# Editing an antibody against Kremen protein 2

Our target was the WSC domain of mouse Kremen protein 2, a receptor for Dickkopf proteins. The site was a patch of strands and their flanking loops.

Target sequence: MPGYLGCFVDSGAPPALSGPSGTSTKLTVQVCLRFCRMKGYQLAGVEAGYACFCGSESDLARGRPAPATDCDQICFGHPGQLCGGDGRLGIYEVS

Starting antibody Fv: VH: QITLKESGPTLVKPTQTLTLTCTVSGFSLTSYDVNWIRQPPGKALEWLGVILLSGRTTYNAAFMSRLTITKDNSKNQVVLTMNNMDPVDTATYYCARIERPKNTPLLGYWGQGTLVTVSS VL: DIQMTQSPSSLSASVGDRVTITCKASQDIDKFVAWYQQKPGKAPKLLIYDASTRATGVPDRFSGSGYGTDFTFTISSLQPEDIATYFCQQYDEDPYTFGQGTKLEIK

The predicted pose of the binder on its target:
């Protein structure tokens, strides 16, 4: 996916992306990108198939990469997309 | 048998902090998200927020400035903390589990609820 | 936030009557509506999800339909134990919002 930065650990302490968040039964990468763009953030992270978290470039500087295979959960809104994993963010650049 | 039970104070004074504990049984907090919902007397239910398997949270924006949800997987407890209580926050507070793992936020299992009254 | 406008707010019907309750969403929510039954002093009980699917153990007199913004909940033949307040809820996107409820009474 364009703008994909990889799979990252997100245990919640500290949160990997510190900005706004939301959930949707129709979550897609595009839904999360739009949500974070509207909030004025540079990064969007998808997690658990239905959660979206926003962040800034400074969050990414502290990022802890995870194996790509950890971000293997299907997006609830699009069966052809991956939306992170349990405790794992798939992070994208918001353009 | 799946159960959720809310516990904590039933009377809180304005400006005080409310802490409610949801104790769960019959399932693991590592497998299911838990939500908090409240119902003011005679009014519609209001969703407050969810804590995911990972411990990450998402809150209703109307409450997020004073709301914190945490959990302890080993103690089977989910904790709601709400600062700066006001009489309009008088409600029955519920914790609820989603119907199935990694499914939509369908609330199939609810605690019995605890009424919290906020008054001087 | 997605508003769920539920009607009527109260309803009185006889045993055996067909009862219909509606919810309108302020935007397209696909099929992502649930219906709950709440008896006095009790937590809500999930009856219908995905607009038309009955939850496990729910009698077939309870049904739902709709898509997009307009949703209907029906009790085909009202029973005495169905006295309760009924709520719709959207779960398309948070905050997950509820209708104000319909209080159902037996004549």
């Amino acid at each position: 996916m364009p703008g994909y930065l990889g799979c990252f650990v997100d245990s919640g302490a500290p949160p990997a992306l510190s900005g706004p968040s939301g959930t949707s039964t129709k979550l897609t990468v595009q839904v999360c990108l739009r949500f974070c763009r509207m909030k004025g953030y540079q990064l969007a992270g998808v997690e658990a198939g239905y959660a979206c978290f926003c962040g800034s470039e400074s969050d990414l500087a502290r990022g802890r990469p995870a194996p790509a295979t950890d971000c293997d959960q299907i997006c609830f809104g699009h069966p052809g997309q991956l939306c992170g994993g349990d405790g794992r963010l798939g992070i994208y650049e918001v353009s | 048998q799946i159960t959720l039970k809310e516990s904590g104070p039933t009377l809180v004074k304005p400006t005080q902090t409310l802490t409610l504990t949801c104790t769960v049984s019959g399932f693991s907090l590592t497998s299911y998200d838990v939500n908090w919902i409240r119902q003011p007397p005679g009014k519609a239910l209001e969703w407050l927020g969810v804590i995911l398997l990972s411990g990450r949270t998402t809150y209703n924006a109307a409450f997020m400035s004073r709301l914190t949800i945490t959990k302890d997987n080993s103690k089977n407890q989910v904790v709601l903390t709400m600062n700066n209580m006001d009489p309009v926050d008088t409600a029955t507070y519920y914790c609820a589990r989603i119907e199935r793992p990694k499914n939509t936020p369908l609330l199939g299992y609810w605690g019995q609820g605890t009424l919290v009254t906020v008054s001087s | 936030d997605i508003q769920m406008t539920q009607s009527p707010s109260s309803l009185s019907a006889s045993v055996g009557d067909r009862v219909t309750i509606t919810c309108k969403a302020s935007q397209d929510i696909d099929k992502f509506v649930a219906w709950y039954q709440q008896k006095p002093g009790k937590a809500p009980k999930l009856l219908i999800y995905d607009a038309s699917t009955r939850a496990t153990g729910v009698p077939d007199r309870f049904s739902g339909s709709g898509y997009g913004t307009d949703f209907t909940f029906t009790i085909s033949s009202l029973q005495p134990e169905d006295i309760a307040t009924y709520f719709c809820q959207q779960y398309d996107e948070d905050p997950y919002t509820f209708g104000q409820g319909t209080k159902l009474e037996i004549k």

With each chain numbered sequentially, the site included target Ser21 through Lys26, the aromatic Tyr50, Phe53 and Phe76, and the acidic Asp10 and Asp86. Every structure and outcome I describe was computed, not measured.

## 1. Heavy Thr104Gln + light Asp92Tyr

Heavy Thr104 grazed target Thr25 and Phe76, while light Asp92 made backbone hydrogen bonds to target Ser24 and Thr25 and a salt bridge to Lys26. Predicted binding was essentially unaffected by this pair, so the start remained the running best.

Heavy Gln104 reached target Thr25 and Tyr50, and light Tyr92 kept the backbone bonds without the salt bridge. Gains and losses may have cancelled.

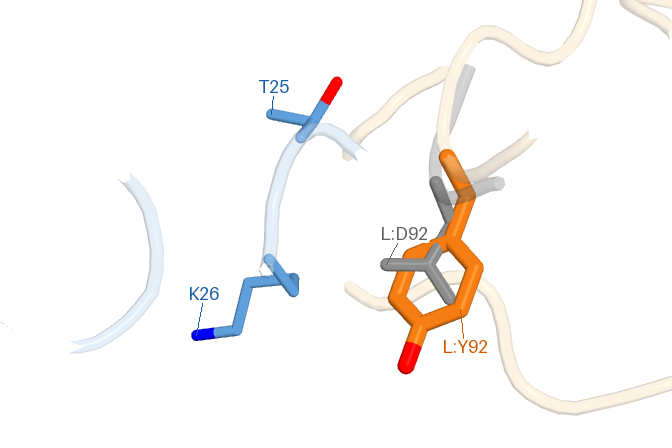
Light Asp92Tyr, with the old side chain gray, the new orange, and target Thr25 and Lys26 blue. Each close-up shows one of several predicted models, with close polar atoms joined by dashes; the text counts only contacts that most of the models share.

## 2. Heavy Thr104Arg + Pro105Lys

Both old residues brushed target Thr25, and the threonine also Phe76. My reading of the prediction was that this pair strengthened binding, and it was carried forward.

Neither new residue held a steady contact, but heavy Arg100 gained target Tyr50 and a salt bridge to Asp86. Perhaps the loop had settled differently.

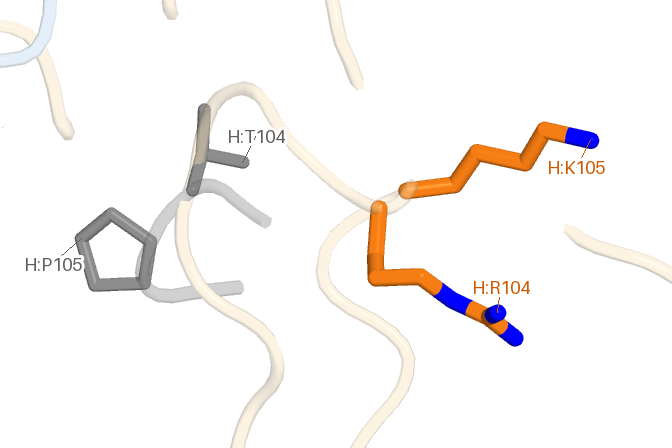
Heavy Thr104Arg + Pro105Lys, with the old binder overlaid on the new pose.

## 3. Heavy Ser54Tyr + Thr58Val

Heavy Ser54 skimmed target residues including Asp10, Glu47 and Asp86; heavy Thr58 rested against target Ser21, Thr23 and Phe53. This mutant was predicted to engage the target more tightly than the running best, and replaced it.

The tyrosine lay against target Asp86 and Gly87, the valine against Gly22, Thr23 and Phe53. A methyl replacing a hydroxyl plausibly suited that aromatic ring, though this mutant alone could not assign credit.

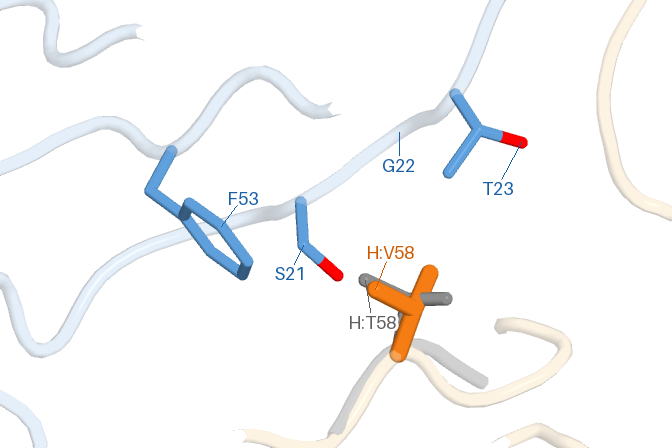
Heavy Thr58Val beside target Ser21, Gly22, Thr23 and Phe53.

## 4. Heavy Arg100Lys + Pro101Ile

Heavy Arg100 held target Tyr50 and Asp86, and heavy Pro101 touched target Thr25, Tyr50 and Phe76. These edits yielded a slightly looser predicted binder and were dropped.

Neither replacement kept a steady contact. New packing elsewhere, including heavy Asn103 against target Phe76, may have cushioned the loss.

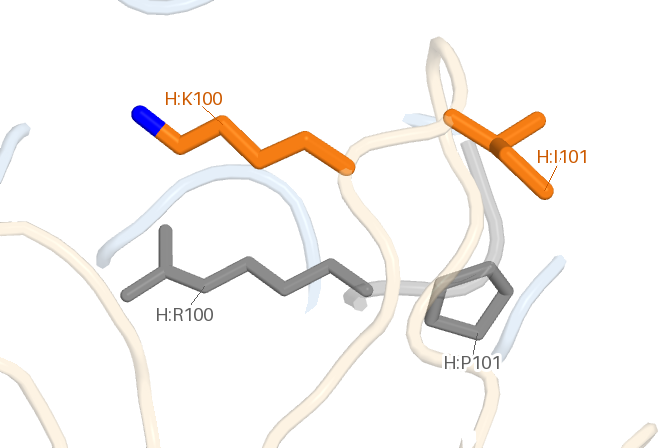
Heavy Arg100Lys + Pro101Ile, with the old binder overlaid on the new pose.

## 5. Heavy Tyr54Ser

This reversion removed the ring lying against target Asp86 and Gly87. Predicted affinity moved slightly upward, and serine was kept.

The serine made only glancing contacts, while heavy Val58 added target Ser21. That pointed to valine as the source of the third mutant's gain.

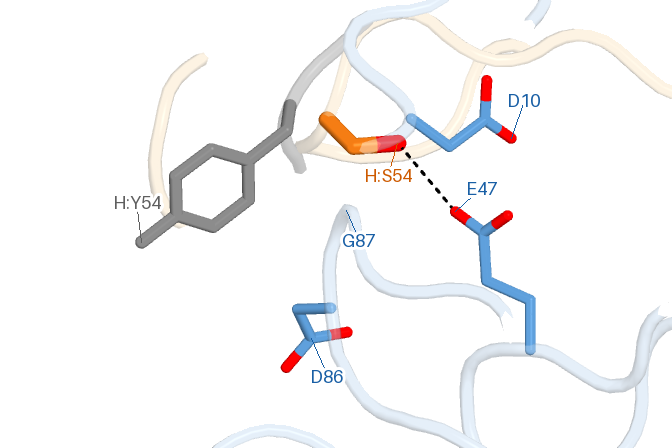
Heavy Tyr54Ser near target Asp10, Glu47, Asp86 and Gly87.

## 6. Light Asp94Leu

Light Asp94 sat against target Gly22 and made three hydrogen bonds with Thr23. If I had to sum up the prediction: far worse. The edit was discarded.

The complex could not be modelled with confidence. Leucine's side chain cannot hydrogen-bond, so I suspect a polar anchor was lost.

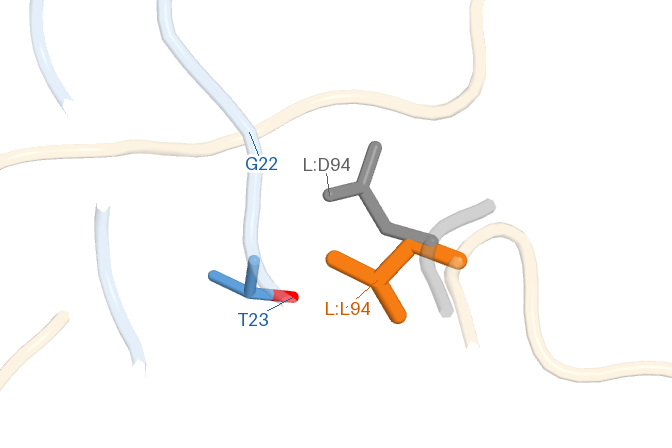
Light Asp94Leu beside target Gly22 and Thr23.

## 7. Heavy Val58Thr + Pro101Ile

Heavy Val58 covered target Ser21 through Thr23 and Phe53; heavy Pro101 touched target Thr25 and Tyr50. Predicted binding was greatly diminished, and neither edit stayed.

The threonine traded packing for hydrogen bonds to target Ser21, and the isoleucine found no steady partner. Lost packing, lost proline rigidity or both could have mattered.

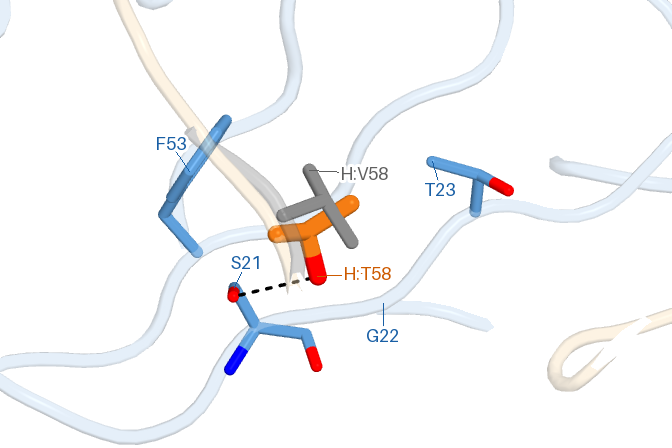
Heavy Val58Thr beside target Ser21, Gly22, Thr23 and Phe53.

## 8. Light Phe32Asn + Glu93His

Light Phe32 leaned on target Thr25 and Lys26, and light Glu93 on target Ser24. My reading of the prediction was that binding weakened sharply, so the running best stood.

The histidine kept target Ser24; the asparagine hydrogen-bonded to Thr25 but lost Lys26. Heavy Arg100 also lost its salt bridge, so the disturbance apparently spread across chains.

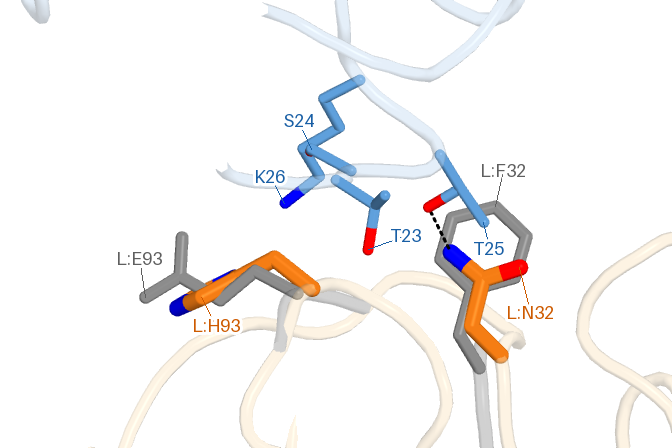
Light Phe32Asn + Glu93His along target Thr23 through Lys26.

## 9. Heavy Arg100Tyr + light Glu93Ala

The arginine engaged target Tyr50 and Asp86, the glutamate target Ser24. This mutant was predicted to bind far less tightly than the running best, and was set aside.

The tyrosine had no lasting contact, and the alanine only grazed target Thr23. Losing the charge pair was one plausible cause.

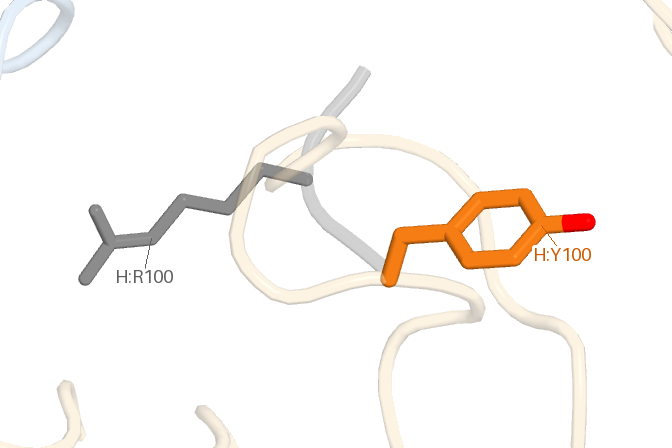
Heavy Arg100Tyr, with the old binder overlaid on the new pose.

## 10. Heavy Val58Thr + Arg100Lys

The valine covered target Ser21 through Thr23 and Phe53, and the arginine held target Tyr50 and Asp86. Together, the edits yielded a much looser predicted binder and were rejected.

This time threonine preserved the packing, while lysine lost both partners. That cast suspicion on lysine without isolating it.

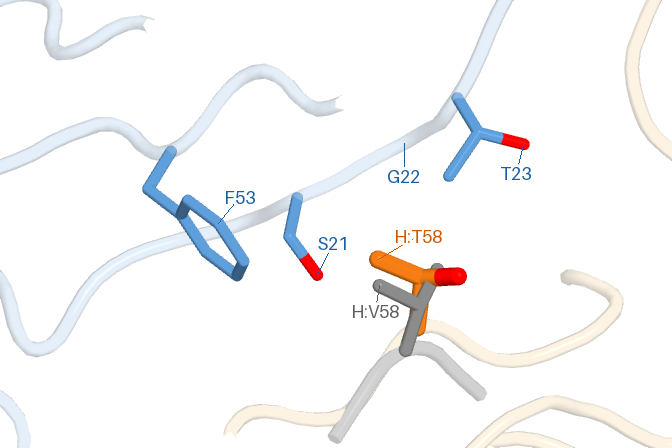
Heavy Val58Thr with target Ser21, Gly22, Thr23 and Phe53.

## 11. Heavy Arg100Lys

Now only the arginine touching target Tyr50 and Asp86 changed. Predicted affinity moved steeply downward, so arginine stayed.

Lysine again held nothing steadily. Charge alone seemed insufficient: arginine's flat guanidinium can lie against a ring while pairing with a carboxylate. The contacts did not settle why the fourth mutant, which also carried heavy Tyr54 and Ile101, suffered so much less.

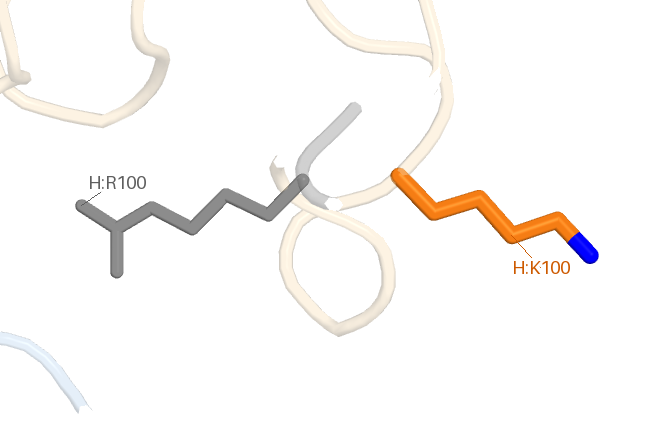
Heavy Arg100Lys, with the old binder overlaid on the new pose.

## 12. Heavy Pro101Ile + Lys102Ser

The proline touched target Thr25 and Tyr50; the lysine lay against target Thr25 and Phe76, hydrogen-bonding to the latter's backbone. The prediction, in brief, was much worse, and both edits were dropped.

Neither replacement engaged steadily, and heavy Arg100 lost target Tyr50. These neighbouring loop residues probably worked as a unit.

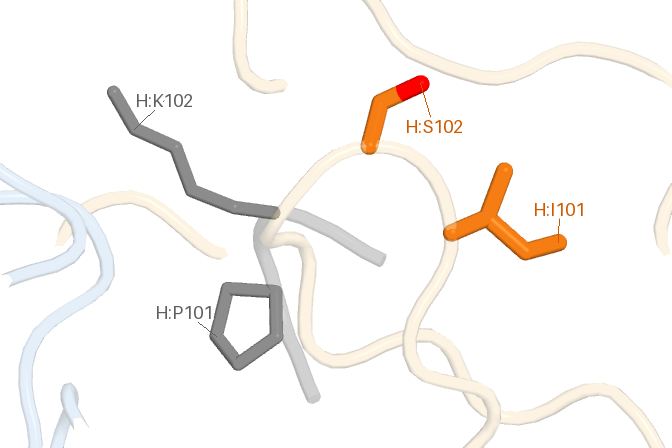
Heavy Pro101Ile + Lys102Ser, with the old binder overlaid on the new pose.

## 13. Heavy Thr57Pro + light Tyr96Ile

Heavy Thr57 brushed target Ser21 and Phe53, while light Tyr96 hydrogen-bonded to target Thr23. Computed binding was severely diminished, leaving the running best unchanged.

The proline kept those faint contacts, but the isolatable hydrogen bond disappeared with tyrosine's hydroxyl. That loss, or proline's constraint on the backbone, might have been responsible.

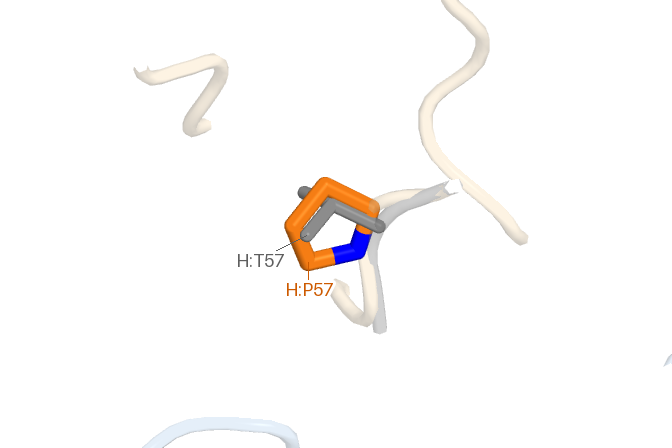
A close-up of heavy Thr57Pro.

## 14. Heavy Leu53Lys + light Asp94Phe

Heavy Leu53 rested on target Asp86, and light Asp94 gripped target Gly22 and Thr23. I read the prediction as far weaker binding; neither edit was kept.

No reliable pose emerged. Another nonpolar replacement for light Asp94 fitted the lost-anchor idea, although the lysine may have contributed.

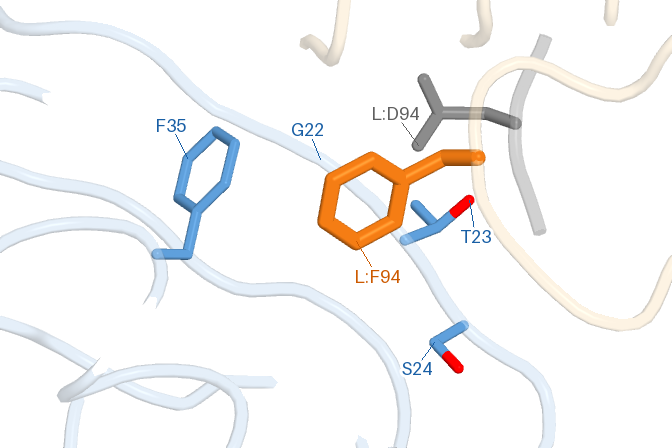
Light Asp94Phe near target Gly22, Thr23, Ser24 and Phe35.

## What this target wants

The overall best was the fifth mutant, carrying heavy Thr58Val + Thr104Arg + Pro105Lys. It was predicted to bind far better than the start, with a confidently modelled interface.

Final sequence: VH: QITLKESGPTLVKPTQTLTLTCTVSGFSLTSYDVNWIRQPPGKALEWLGVILLSGRTVYNAAFMSRLTITKDNSKNQVVLTMNNMDPVDTATYYCARIERPKNRKLLGYWGQGTLVTVSS VL: DIQMTQSPSSLSASVGDRVTITCKASQDIDKFVAWYQQKPGKAPKLLIYDASTRATGVPDRFSGSGYGTDFTFTISSLQPEDIATYFCQQYDEDPYTFGQGTKLEIK

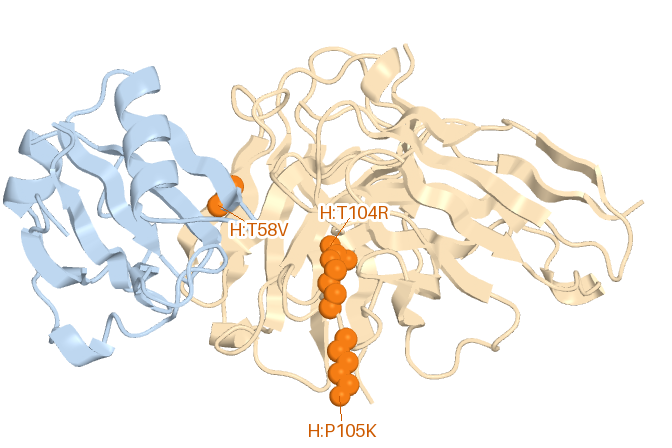
The final complex, with the target pale blue, the binder pale orange, and side chains differing from the start as orange spheres.

So what should you take away? On the heavy chain, the predictions favored a small nonpolar valine at 58 against target Phe53, arginine at 100 for target Tyr50 and Asp86, and proline and lysine at 101 and 102 over target Thr25. Heavy Arg104 and Lys105 seemed to help indirectly, as a pair. Heavy Arg56, never edited, supplied a salt bridge to target Asp10.

On the light chain, they favored hydrogen-bonding side chains facing target Thr23: Asp94 and, less certainly, Tyr96. An aromatic ring at light 32 also appeared useful, though it was tested only in a paired edit.

They argued against nonpolar replacements for those hydrogen bonders, mildly against tyrosine at heavy 54, and against treating lysine as a substitute for heavy Arg100.